The target is the C-terminal domain of KstR2, a bacterial repressor of transcription, in a version from Chloroflexota.

Target sequence: MEPACFESAADAAARIPNGSLTASPVHVLAALVRSHVEVIMDDVGAAAVFVHEWRSLGGERRAAVLERRDAYERRFRDLIEAGIARGDFEPTDPAIAATAILSALSGIPTWYRPDGRLPADRIADHFVDLVVRMLHGASR

What does the starting design look like? It is a minibinder of 66 residues, built from three helices with short loops.

Starting design: MKNYKELLKEYYKKNGLTDDEAYVEFAKYIKKRLVKKFKKEGISLNSPRFKRQMAVLSYLSGEPIF

Predicted complex (target, then binder):
């Protein structure tokens, strides 16, 4: 490992194709987190609707929403498991980690304003960095 | 922001849609806006970035997005 020559996870994530078979789990997860933040911030009003309104849908529609949410959350879980297996992430419960990350992302509509203190791309950079650091752990 | 969401849902309900149907139509509308955004930016709809963002939208809305 060359710790003195690494780039930020946010910079690496910006260059990784979603479908790359050779990309590390860290970089794939970073790219996914960035895209998630970007979609929410692109239309925070729409994101707020989806976060709140699906719970009041009829039972059949609500079950379909839950199925899609479960499938996406498993993708996060699988990436975290792969990163742990490679030694890129510190051991942790992948389900709890995925839930914590997705809960933080779902919370963005409660506070984000397009005209706030930081521009959207900087907020996305910070979220990616925070997620990666949360899973990578600090050096001893 | 509140008015945008309520106006669109009221429009669908005035056109005979149930609450569930209005939600689905709203999700389809937001999908179209994302497609238009990528087209305006000249980014391929086959790009990994577009595919990731569509996956996120599918997660958020609960609708299949292709």
């Amino acid at each position: 490992m060359e710790p003195a020559c690494f780039e930020s996870a946010a910079d690496a994530a910006a260059r990784i194709p979603n479908g790359s078979l050779t990309a590390s789990p860290v970089h794939v997860l970073a790219a996914l987190v960035r895209s998630h933040v970007e979609v929410i911030m692109d239309d925070v009003g729409a994101a707020a609707v989806f976060v709140h309104e699906w719970r009041s849908l009829g039972g059949e529609r609500r079950a379909a929403v839950l199925e899609r949410r479960d499938a996406y959350e498993r993708r996060f879980r699988d990436l975290i498991e792969a990163g742990i297996a490679r030694g890129d992430f510190e051991p942790t419960d992948p389900a709890i980690a995925a839930t914590a990350i997705l809960s933080a992302l779902s919370g963005i509509p409660t506070w984000y304003r397009p005209d706030g203190r930081l521009p959207a791309d900087r907020i996305a950079d910070h979220f990616v960095d925070l997620v990666v650091r949360m899973l990578h752990g600090a050096s001893r | 922001m509140k008015n945008y969401k309520e106006l669109l849902k009221e429009y669908y309900k005035k056109n005979g849609l149930t609450d569930d149907e209005a939600y689905v139509e709203f999700a389809k509308y937001i999908k179209k806006r994302l497609v238009k955004k990528f087209k305006k930016e000249g980014i391929s709809l086959n790009s990994p970035r577009f595919k990731r963002q569509m996956a996120v939208l599918s997660y958020l809305s609960g609708e299949p997005i292709f």

How does it sit? Binder helix 2 lies along a target surface centered on F50, W54 and L57. Y23 touches all three, F26 and I30 rest against target F50 and A46, and D20 bonds to the backbone of target G58. Charged pairs flank this patch: binder R33 with target D43, and K37 with target D42. Helix 3 covers a second area, where R52 lies over target A31 and L32, Q53 bonds to target E38, and V56 and Y59 meet target H36 and Y72. Helix 1 adds little beyond M1, just ahead of it, which touches target V44 and G45.

How far can all this be trusted? Every structure and every ranking here is the output of a structure prediction model, and no experiment has tested any of it.

## Positions 6 and 19

What happens when two acids become bases, with E to K at position 6 in helix 1 and D to K at position 19 in helix 2? Neither acid has a lasting contact with the target in the starting design.

Result: The variant ranks about level with the starting design, which remains the best design so far. K19 now hydrogen-bonds to target S56, while K6 still finds no partner. One polar bond at the rim probably adds little by itself.

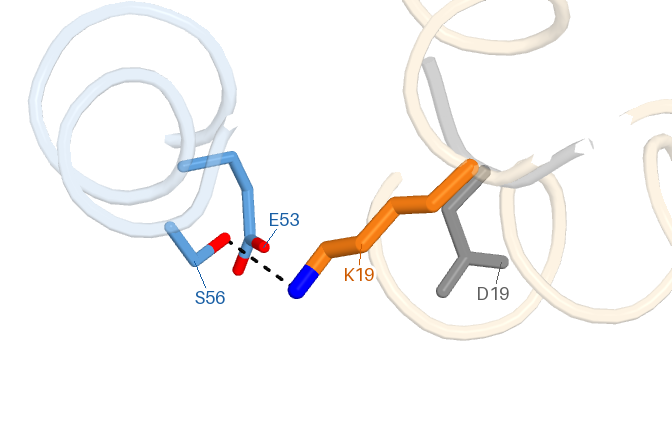
Close-up of D19K, with the old side chain gray, the new one orange, and target E53 and S56 blue. The close-ups each come from a single predicted structure, whose polar contacts are dashed; a bond that most other predictions lack is treated as absent in the text.

## Positions 4, 5 and 62

Can larger or more neutral side chains help at the edges? This variant combines Y to W at position 4 and K to Q at position 5, both in helix 1, with G to L at position 62, in the loop after helix 3. Y4 only grazes target D43, K5 only grazes V49, and G62 offers a backbone hydrogen bond to target R68.

Result: It comes out far behind in the prediction, and none of the three is kept. W4 gains target V49, H52 and E53, and L62 gains W54, V65 and R69, yet the bond from G62 is gone, as is the salt bridge from binder R49 to target E38. The added contacts don't explain the fall, and the three substitutions can't be separated.

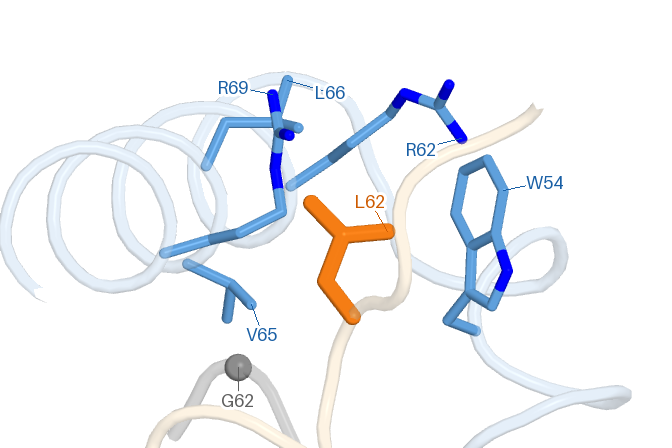
Close-up of G62L, the old binder laid onto the new pose, with target W54, R62, V65, L66 and R69.

## Positions 23, 33 and 56

What if three contact residues are trimmed or swapped for close relatives? The substitutions are Y to F at position 23 and R to K at position 33, both in helix 2, and V to A at position 56 in helix 3. Y23 rests on target F50, E53, W54 and L57, R33 pairs with target D43, and V56 touches target H36, V39 and Y72.

Result: The variant ranks better, so all three substitutions carry forward. F23 keeps every contact of the tyrosine, and K33 keeps the salt bridge. A56 gives up target Y72, but its neighbor A55 now reaches it, and Y59 gains a hydrogen bond to target R69. Phenylalanine probably suits this largely nonpolar patch because it has no hydroxyl to bury, though the gain belongs to the trio.

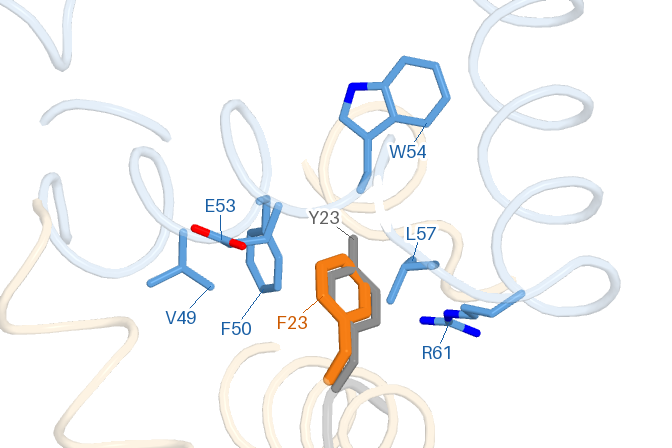
Close-up of Y23F, with target V49, F50, E53, W54, L57 and R61.

## Positions 5 and 26

Does helix 1 do better with a greasy residue than with a charged one? The variant pairs K to F at position 5 with F to I at position 26 in helix 2. In the best design so far, K5 forms a salt bridge with target E53, and F26 touches target A46, V49 and F50.

Result: This pair is predicted to stabilize the complex, and both substitutions are kept. F5 turns to target G45 and A46, K9 takes over the salt bridge to E53, and I26 holds on to F50 alone. An aromatic ring likely suits the small, nonpolar G45 and A46 better than a charged lysine does, but the share of each substitution is unknown.

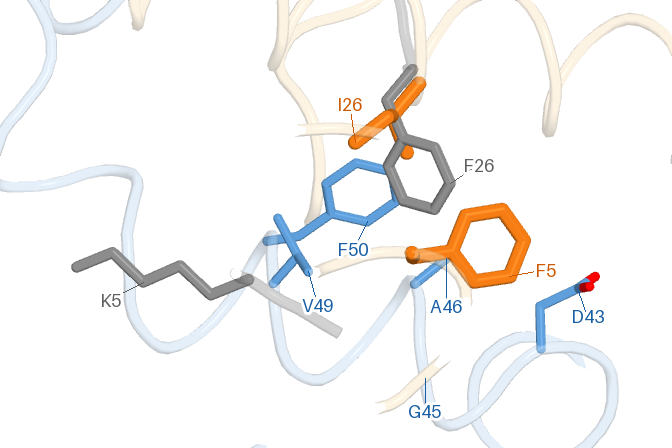
Close-up of K5F and F26I, the old binder laid onto the new pose, with target D43, G45, A46, V49 and F50.

## Positions 5, 37, 48 and 63

Can the new F5 be smaller and branched, while other sites change too? The substitutions are F to I at position 5, K to V at position 37 in helix 2, P to I at position 48 at the start of helix 3, and E to D at position 63 in the last loop. F5 lies on target G45 and A46, K37 pairs with target D42, P48 has no lasting contact, and E63 pairs with target R61.

Result: The variant ranks far worse, and the best design so far stands. I5 moves to target A48, H52 and E53, I48 reaches A13, and D63 keeps its salt bridge. V37 touches nothing steadily. Since valine has no charge to offer D42, that lost pair probably contributes, but four substitutions share the result.

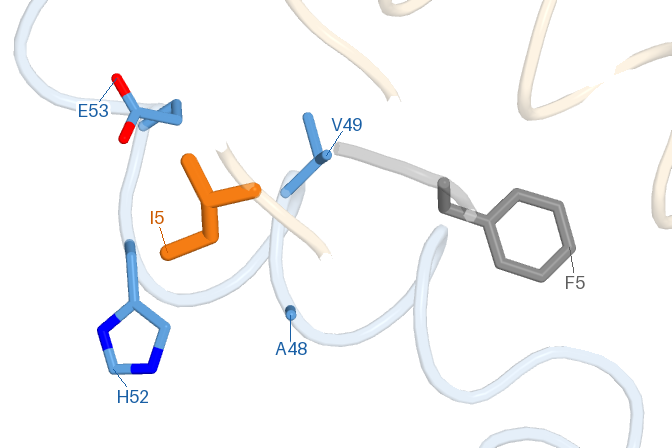
Close-up of F5I, the old binder laid onto the new pose, with target A48, V49, H52 and E53.

## Positions 5 and 63

What if two side chains are cut back to a methyl group, with F to A at position 5 and E to A at position 63? The first removes the ring over target G45 and A46, the second the acid paired with target R61.

Result: It comes out behind in the prediction, so neither alanine is adopted. A5 touches target A48 and V49, and A63 merely brushes R61 and R68. Alanine offers less surface than phenylalanine and no charge for R61; either loss could matter, and this variant doesn't separate them.

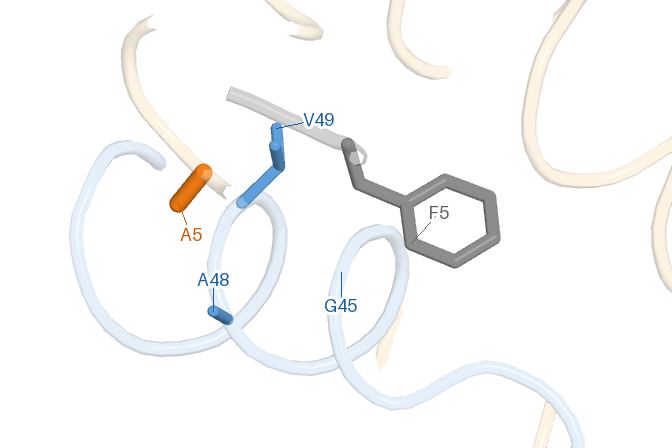
Close-up of F5A, the old binder laid onto the new pose, with target G45, A48 and V49.

## Positions 6 and 53

Is there more to gain from E to L at position 6 in helix 1 and Q to H at position 53 in helix 3? E6 only skims target V49, while Q53 hydrogen-bonds to target E38 and rests on S35 and V39.

Result: The ranking hardly moves, and the best design so far is unchanged. L6 now settles against V49, and H53 bonds to both S35 and E38 while keeping V39. Histidine, also polar, appears to be a workable stand-in for glutamine here.

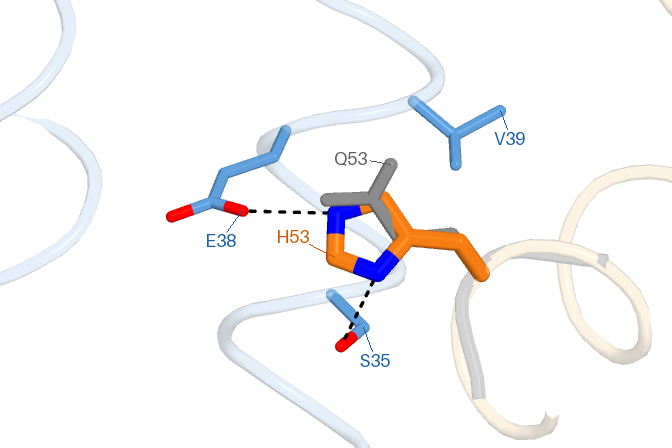
Close-up of Q53H, with target S35, E38 and V39.

## Positions 23, 37, 51 and 63

How much polarity will the interface take? Here F to H at position 23 and K to N at position 37 change helix 2, K to Q at position 51 changes helix 3, and E to Q at position 63 changes the loop. F23 touches target V49, F50, W54 and L57, K37 pairs with D42, K51 has no steady contact, and E63 pairs with R61.

Result: The variant ranks worse, and all four substitutions are dropped. H23 keeps F50 and meets E53 but loses V49, W54 and L57. N37 touches nothing steadily, and Q63 barely reaches R61 and R68. A polar ring is probably a poorer match for the nonpolar patch, and neutral side chains can't replace the salt bridges, though the blame can't be divided.

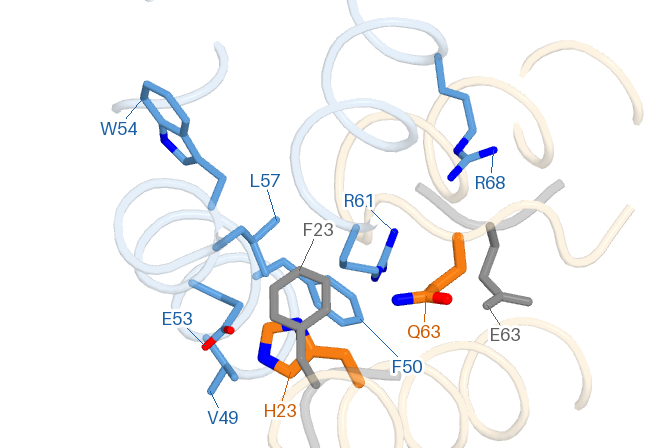
Close-up of F23H and E63Q, with target V49, F50, E53, W54, L57, R61 and R68.

## Positions 8, 19, 30 and 53

What do four substitutions spread over all three helices do together? They are L to F at position 8 in helix 1, D to K at position 19 and I to Q at position 30 in helix 2, and Q to H at position 53 in helix 3. L8 has no steady contact, D19 just grazes target L57, I30 rests on target D43, A46 and F50, and Q53 bonds to E38.

Result: The variant comes out ahead in the prediction, and all four carry forward. F8 reaches target V49 and E53. K19 forms a salt bridge with E53 and a hydrogen bond to S56. Q30 keeps the contacts of I30 and adds a hydrogen bond to D43, and H53 bonds to S35 and E38. Placing a positive lysine near the acid E53 is plausibly favorable, but the credit is shared.

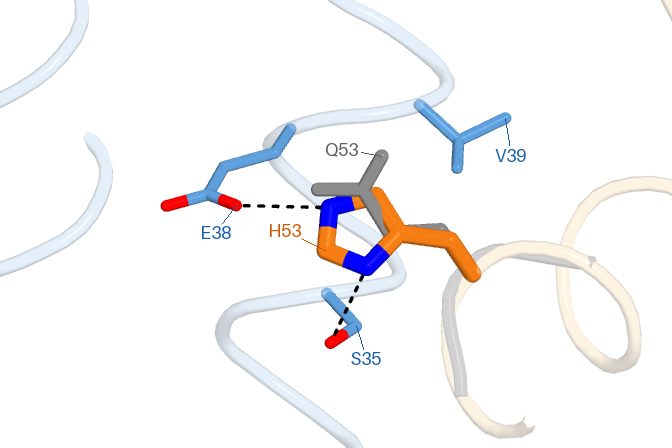
Close-up of Q53H, with target S35, E38 and V39.

## Positions 56, 57 and 62

Can helix 3 carry acids where it meets the target? The substitutions are A to E at position 56, L to E at position 57 and G to Q at position 62. A56 touches target H36 and V39, L57 touches V39, and the backbone of G62 bonds to target R61.

Result: This variant ranks far worse and is set aside. The model doesn't settle on a reliable placement for the binder, so no new contacts can be read. Two negative charges beside nonpolar V39 are a likely burden, though Q62 arrives with them.

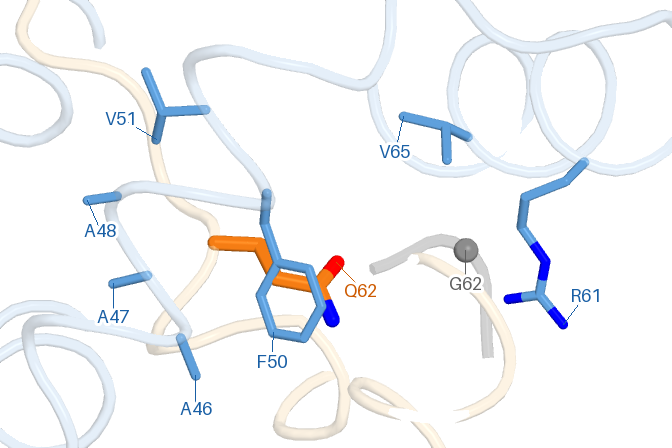
Close-up of G62Q, the variant laid onto the earlier design's pose, with target A46, A47, A48, F50, V51, R61 and V65.

## Positions 55 and 56

If charge is avoided, is there room for bulk? The variant has A to F at position 55 and A to Y at position 56, neighbors in helix 3. A55 touches target Y72, and A56 touches target H36 and V39.

Result: The pair is predicted to destabilize the complex by a large margin, so both alanines stay. F55 reaches target F6 and Y72, and Y56 bonds to H36 and also touches V39, I40 and Y72. Meanwhile binder L57 loses V39, and Y59 loses H36. Two large rings probably crowd out their neighbors, so more contact at one site doesn't mean a better fit overall.

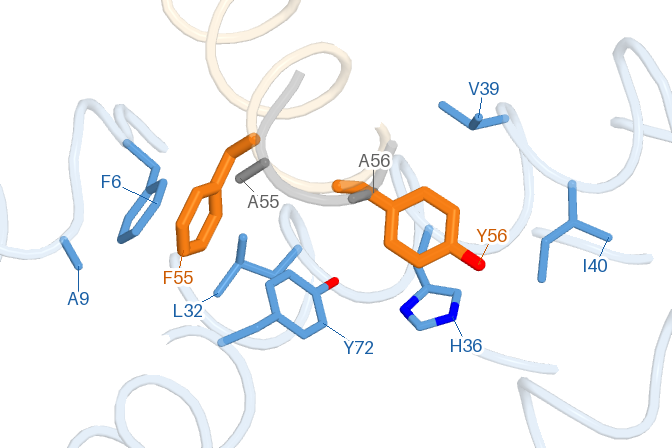
Close-up of A56Y and A55F, with target F6, A9, L32, H36, V39, I40 and Y72.

## Positions 61 and 65

Do small changes near the end of the chain matter? This variant has S to T at position 61, at the end of helix 3, and I to P at position 65 in the loop. S61 rests on target F50 and gives a backbone hydrogen bond to target R61, while I65 has no steady contact.

Result: It ranks about the same, and the best design so far is kept. T61 holds both contacts, and P65 only skims target R68. Serine and threonine are both small and carry a hydroxyl, which fits the near-tie.

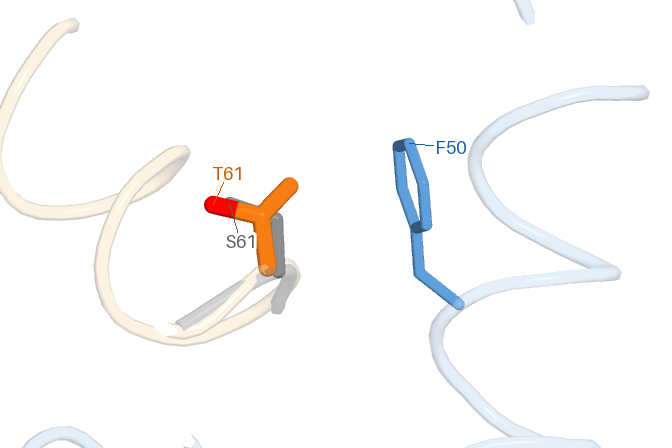
Close-up of S61T, with target F50.

## Positions 2 and 63

Is the acid at position 63 essential? The variant has E to L there and K to I at position 2, near the start of the chain. E63 pairs with target R61, and K2 touches nothing steadily.

Result: There is no real change in rank, and neither substitution is adopted. L63 loses the salt bridge and only grazes target R68, while I2 remains without a contact. The charged pair at the loop is apparently less critical than it looks.

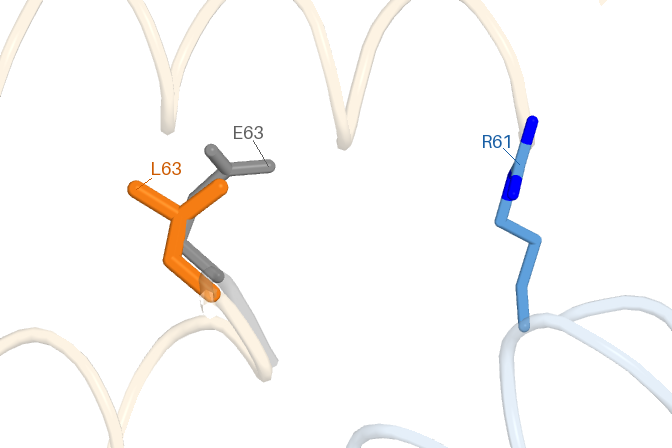
Close-up of E63L, with target R61.

## Positions 1, 52, 62 and 63

What follows from M to F at position 1, R to G at position 52 in helix 3, and G to M at position 62 with E to Q at position 63 in the loop? M1 touches target T110, R52 lies over target A31 and L32, G62 gives a backbone bond to R61, and E63 pairs with R61.

Result: The variant falls far behind in the prediction, and the best design so far stands. The binder shifts on the target. M62 gains W54, V65 and R69, but G52 only brushes S35, F1 barely meets R113, and Q63 scarcely touches R68. Glycine has no side chain to replace the reach of arginine, a probable part of the loss among four substitutions.

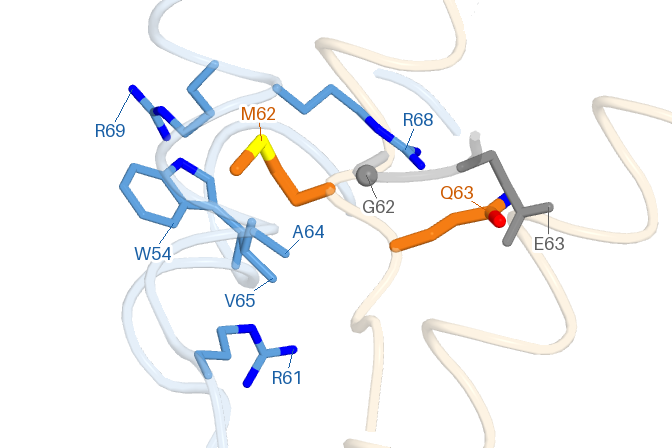
Close-up of G62M and E63Q, with target W54, R61, A64, V65, R68 and R69.

## Positions 1 and 61

Does the first residue need its side chain? Here M to G at position 1 joins S to T at position 61. M1 touches target T110, and S61 rests on target F50 with a backbone bond to R61.

Result: The two designs rank about equally, so nothing changes. G1 has no steady contact, and T61 keeps F50 but not the backbone bond. The contact from M1 seems to be worth little.

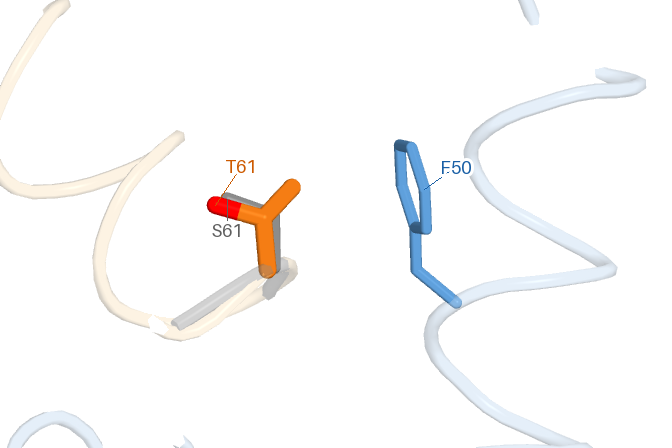
Close-up of S61T, with target F50.

## Positions 55, 61 and 65

Can position 55 take a flexible side chain? The variant has A to M at position 55, S to T at position 61 and I to P at position 65. A55 touches target Y72, S61 contacts F50 and R61, and I65 has no steady partner.

Result: Again the rank is about the same, and the best design so far remains. M55 still rests on Y72, T61 holds both of its contacts, and P65 grazes R68. The unchanged contacts fit the unchanged rank.

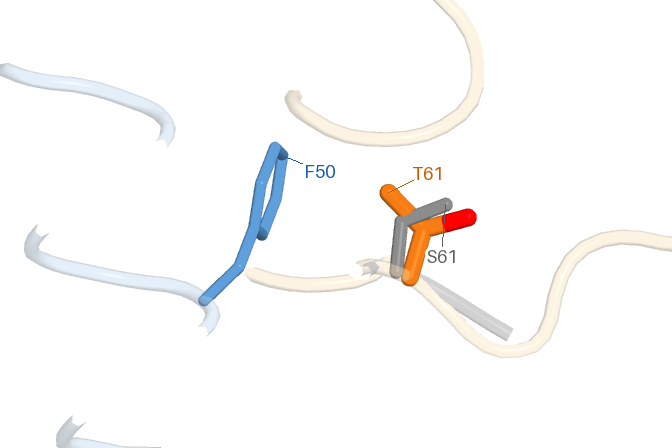
Close-up of S61T, with target F50.

## Positions 19, 20 and 24

What if the polar start of helix 2 is rearranged, with K to S at position 19, D to K at position 20 and V to I at position 24? K19 pairs with target E53 and bonds to S56, D20 bonds to the backbone of G58 and rests on L57, and V24 lies on R61.

Result: The variant ranks worse and isn't carried forward. S19 has no steady contact, K20 keeps L57 but loses the bond to G58, and I24 still lies on R61. Serine is too short and uncharged to stand in for lysine beside E53, which probably hurts, as may the lost bond at G58.

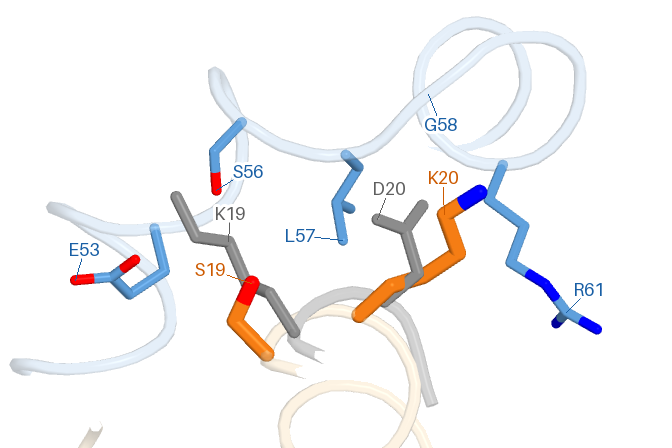
Close-up of K19S and D20K, with target E53, S56, L57, G58 and R61.

## Positions 49, 55, 62 and 64

Can large aromatic residues make the last loop grip harder? The variant has R to H at position 49 and A to M at position 55 in helix 3, with G to Y at position 62 and P to W at position 64 in the loop. R49 skims target S35 and E38, A55 touches Y72, G62 gives its backbone bond to R61, and P64 barely meets R68.

Result: It is predicted to destabilize the complex strongly, and none of the four is kept. Y62 gains L57, R61, A64 and V65, and W64 still only grazes R68. F23 loses R61 and V65, and K19 loses L57. Bulk at the loop may compete with helix 2 for the same surface, though the contacts don't settle which substitution is at fault.

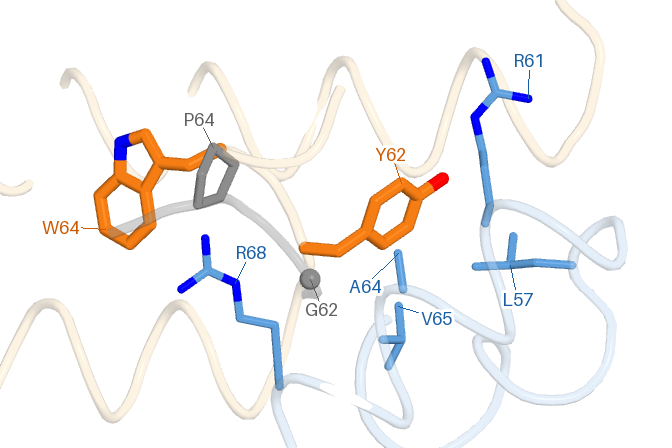
Close-up of G62Y and P64W, with target L57, R61, A64, V65 and R68.

## The final design

Which design ends up best? It is the one carrying K5F, L8F, D19K, Y23F, F26I, I30Q, R33K, Q53H and V56A, and it ranks far better than the starting design in the prediction.

Final design: MKNYFELFKEYYKKNGLTKDEAFVEIAKYQKKKLVKKFKKEGISLNSPRFKRHMAALSYLSGEPIF

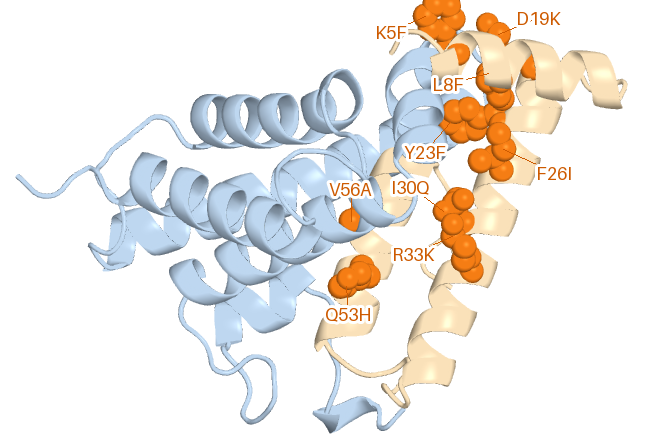
The whole final complex, with the target pale blue, the binder pale orange, and the side chains that differ from the start shown as orange spheres.

## What this target wants from a binder

Which positions carry the interface? In the predictions, the center is F23 in helix 2, lying across target V49, F50, W54, L57 and V65. They favor an aromatic, nonpolar residue there; histidine appears only in a losing variant, alongside other changes.

What belongs around that center? Positive charge facing the target's acids: K19 toward E53, K33 toward D43 and K37 toward D42. Both variants that remove the charge at 37 lose ground, though always in company. D20 is worth keeping for its bond to the backbone of G58, and Q30 and H53 show that polar residues can work where they meet D43, S35 and E38.

What does helix 1 need? The predictions favor phenylalanine at positions 5 and 8. Isoleucine and alanine at position 5 both sit in variants that rank worse, again with other substitutions present.

And helix 3? Small at position 56, where alanine is favored and both glutamate and tyrosine appear in steep losses. Position 55 tolerates methionine in one near-tie, while phenylalanine there is tested only beside Y56. R52 is best left in place over target A31 and L32.

What should be avoided? Above all, filling position 62. Leucine, glutamine, methionine and tyrosine there each appear in a variant that ranks far worse. None is tested alone, so the case for glycine is strong suspicion, not proof. Position 63 is less clear: losing its acid accompanies several losses, but leucine gives a near-tie. Positions 1, 61 and 65 offer little to gain from the changes tried.

The broader lesson is that new contacts are not enough. Several losing variants touch more of the target at the changed site, so the predictions favor side chains that match their surroundings and leave their neighbors in place.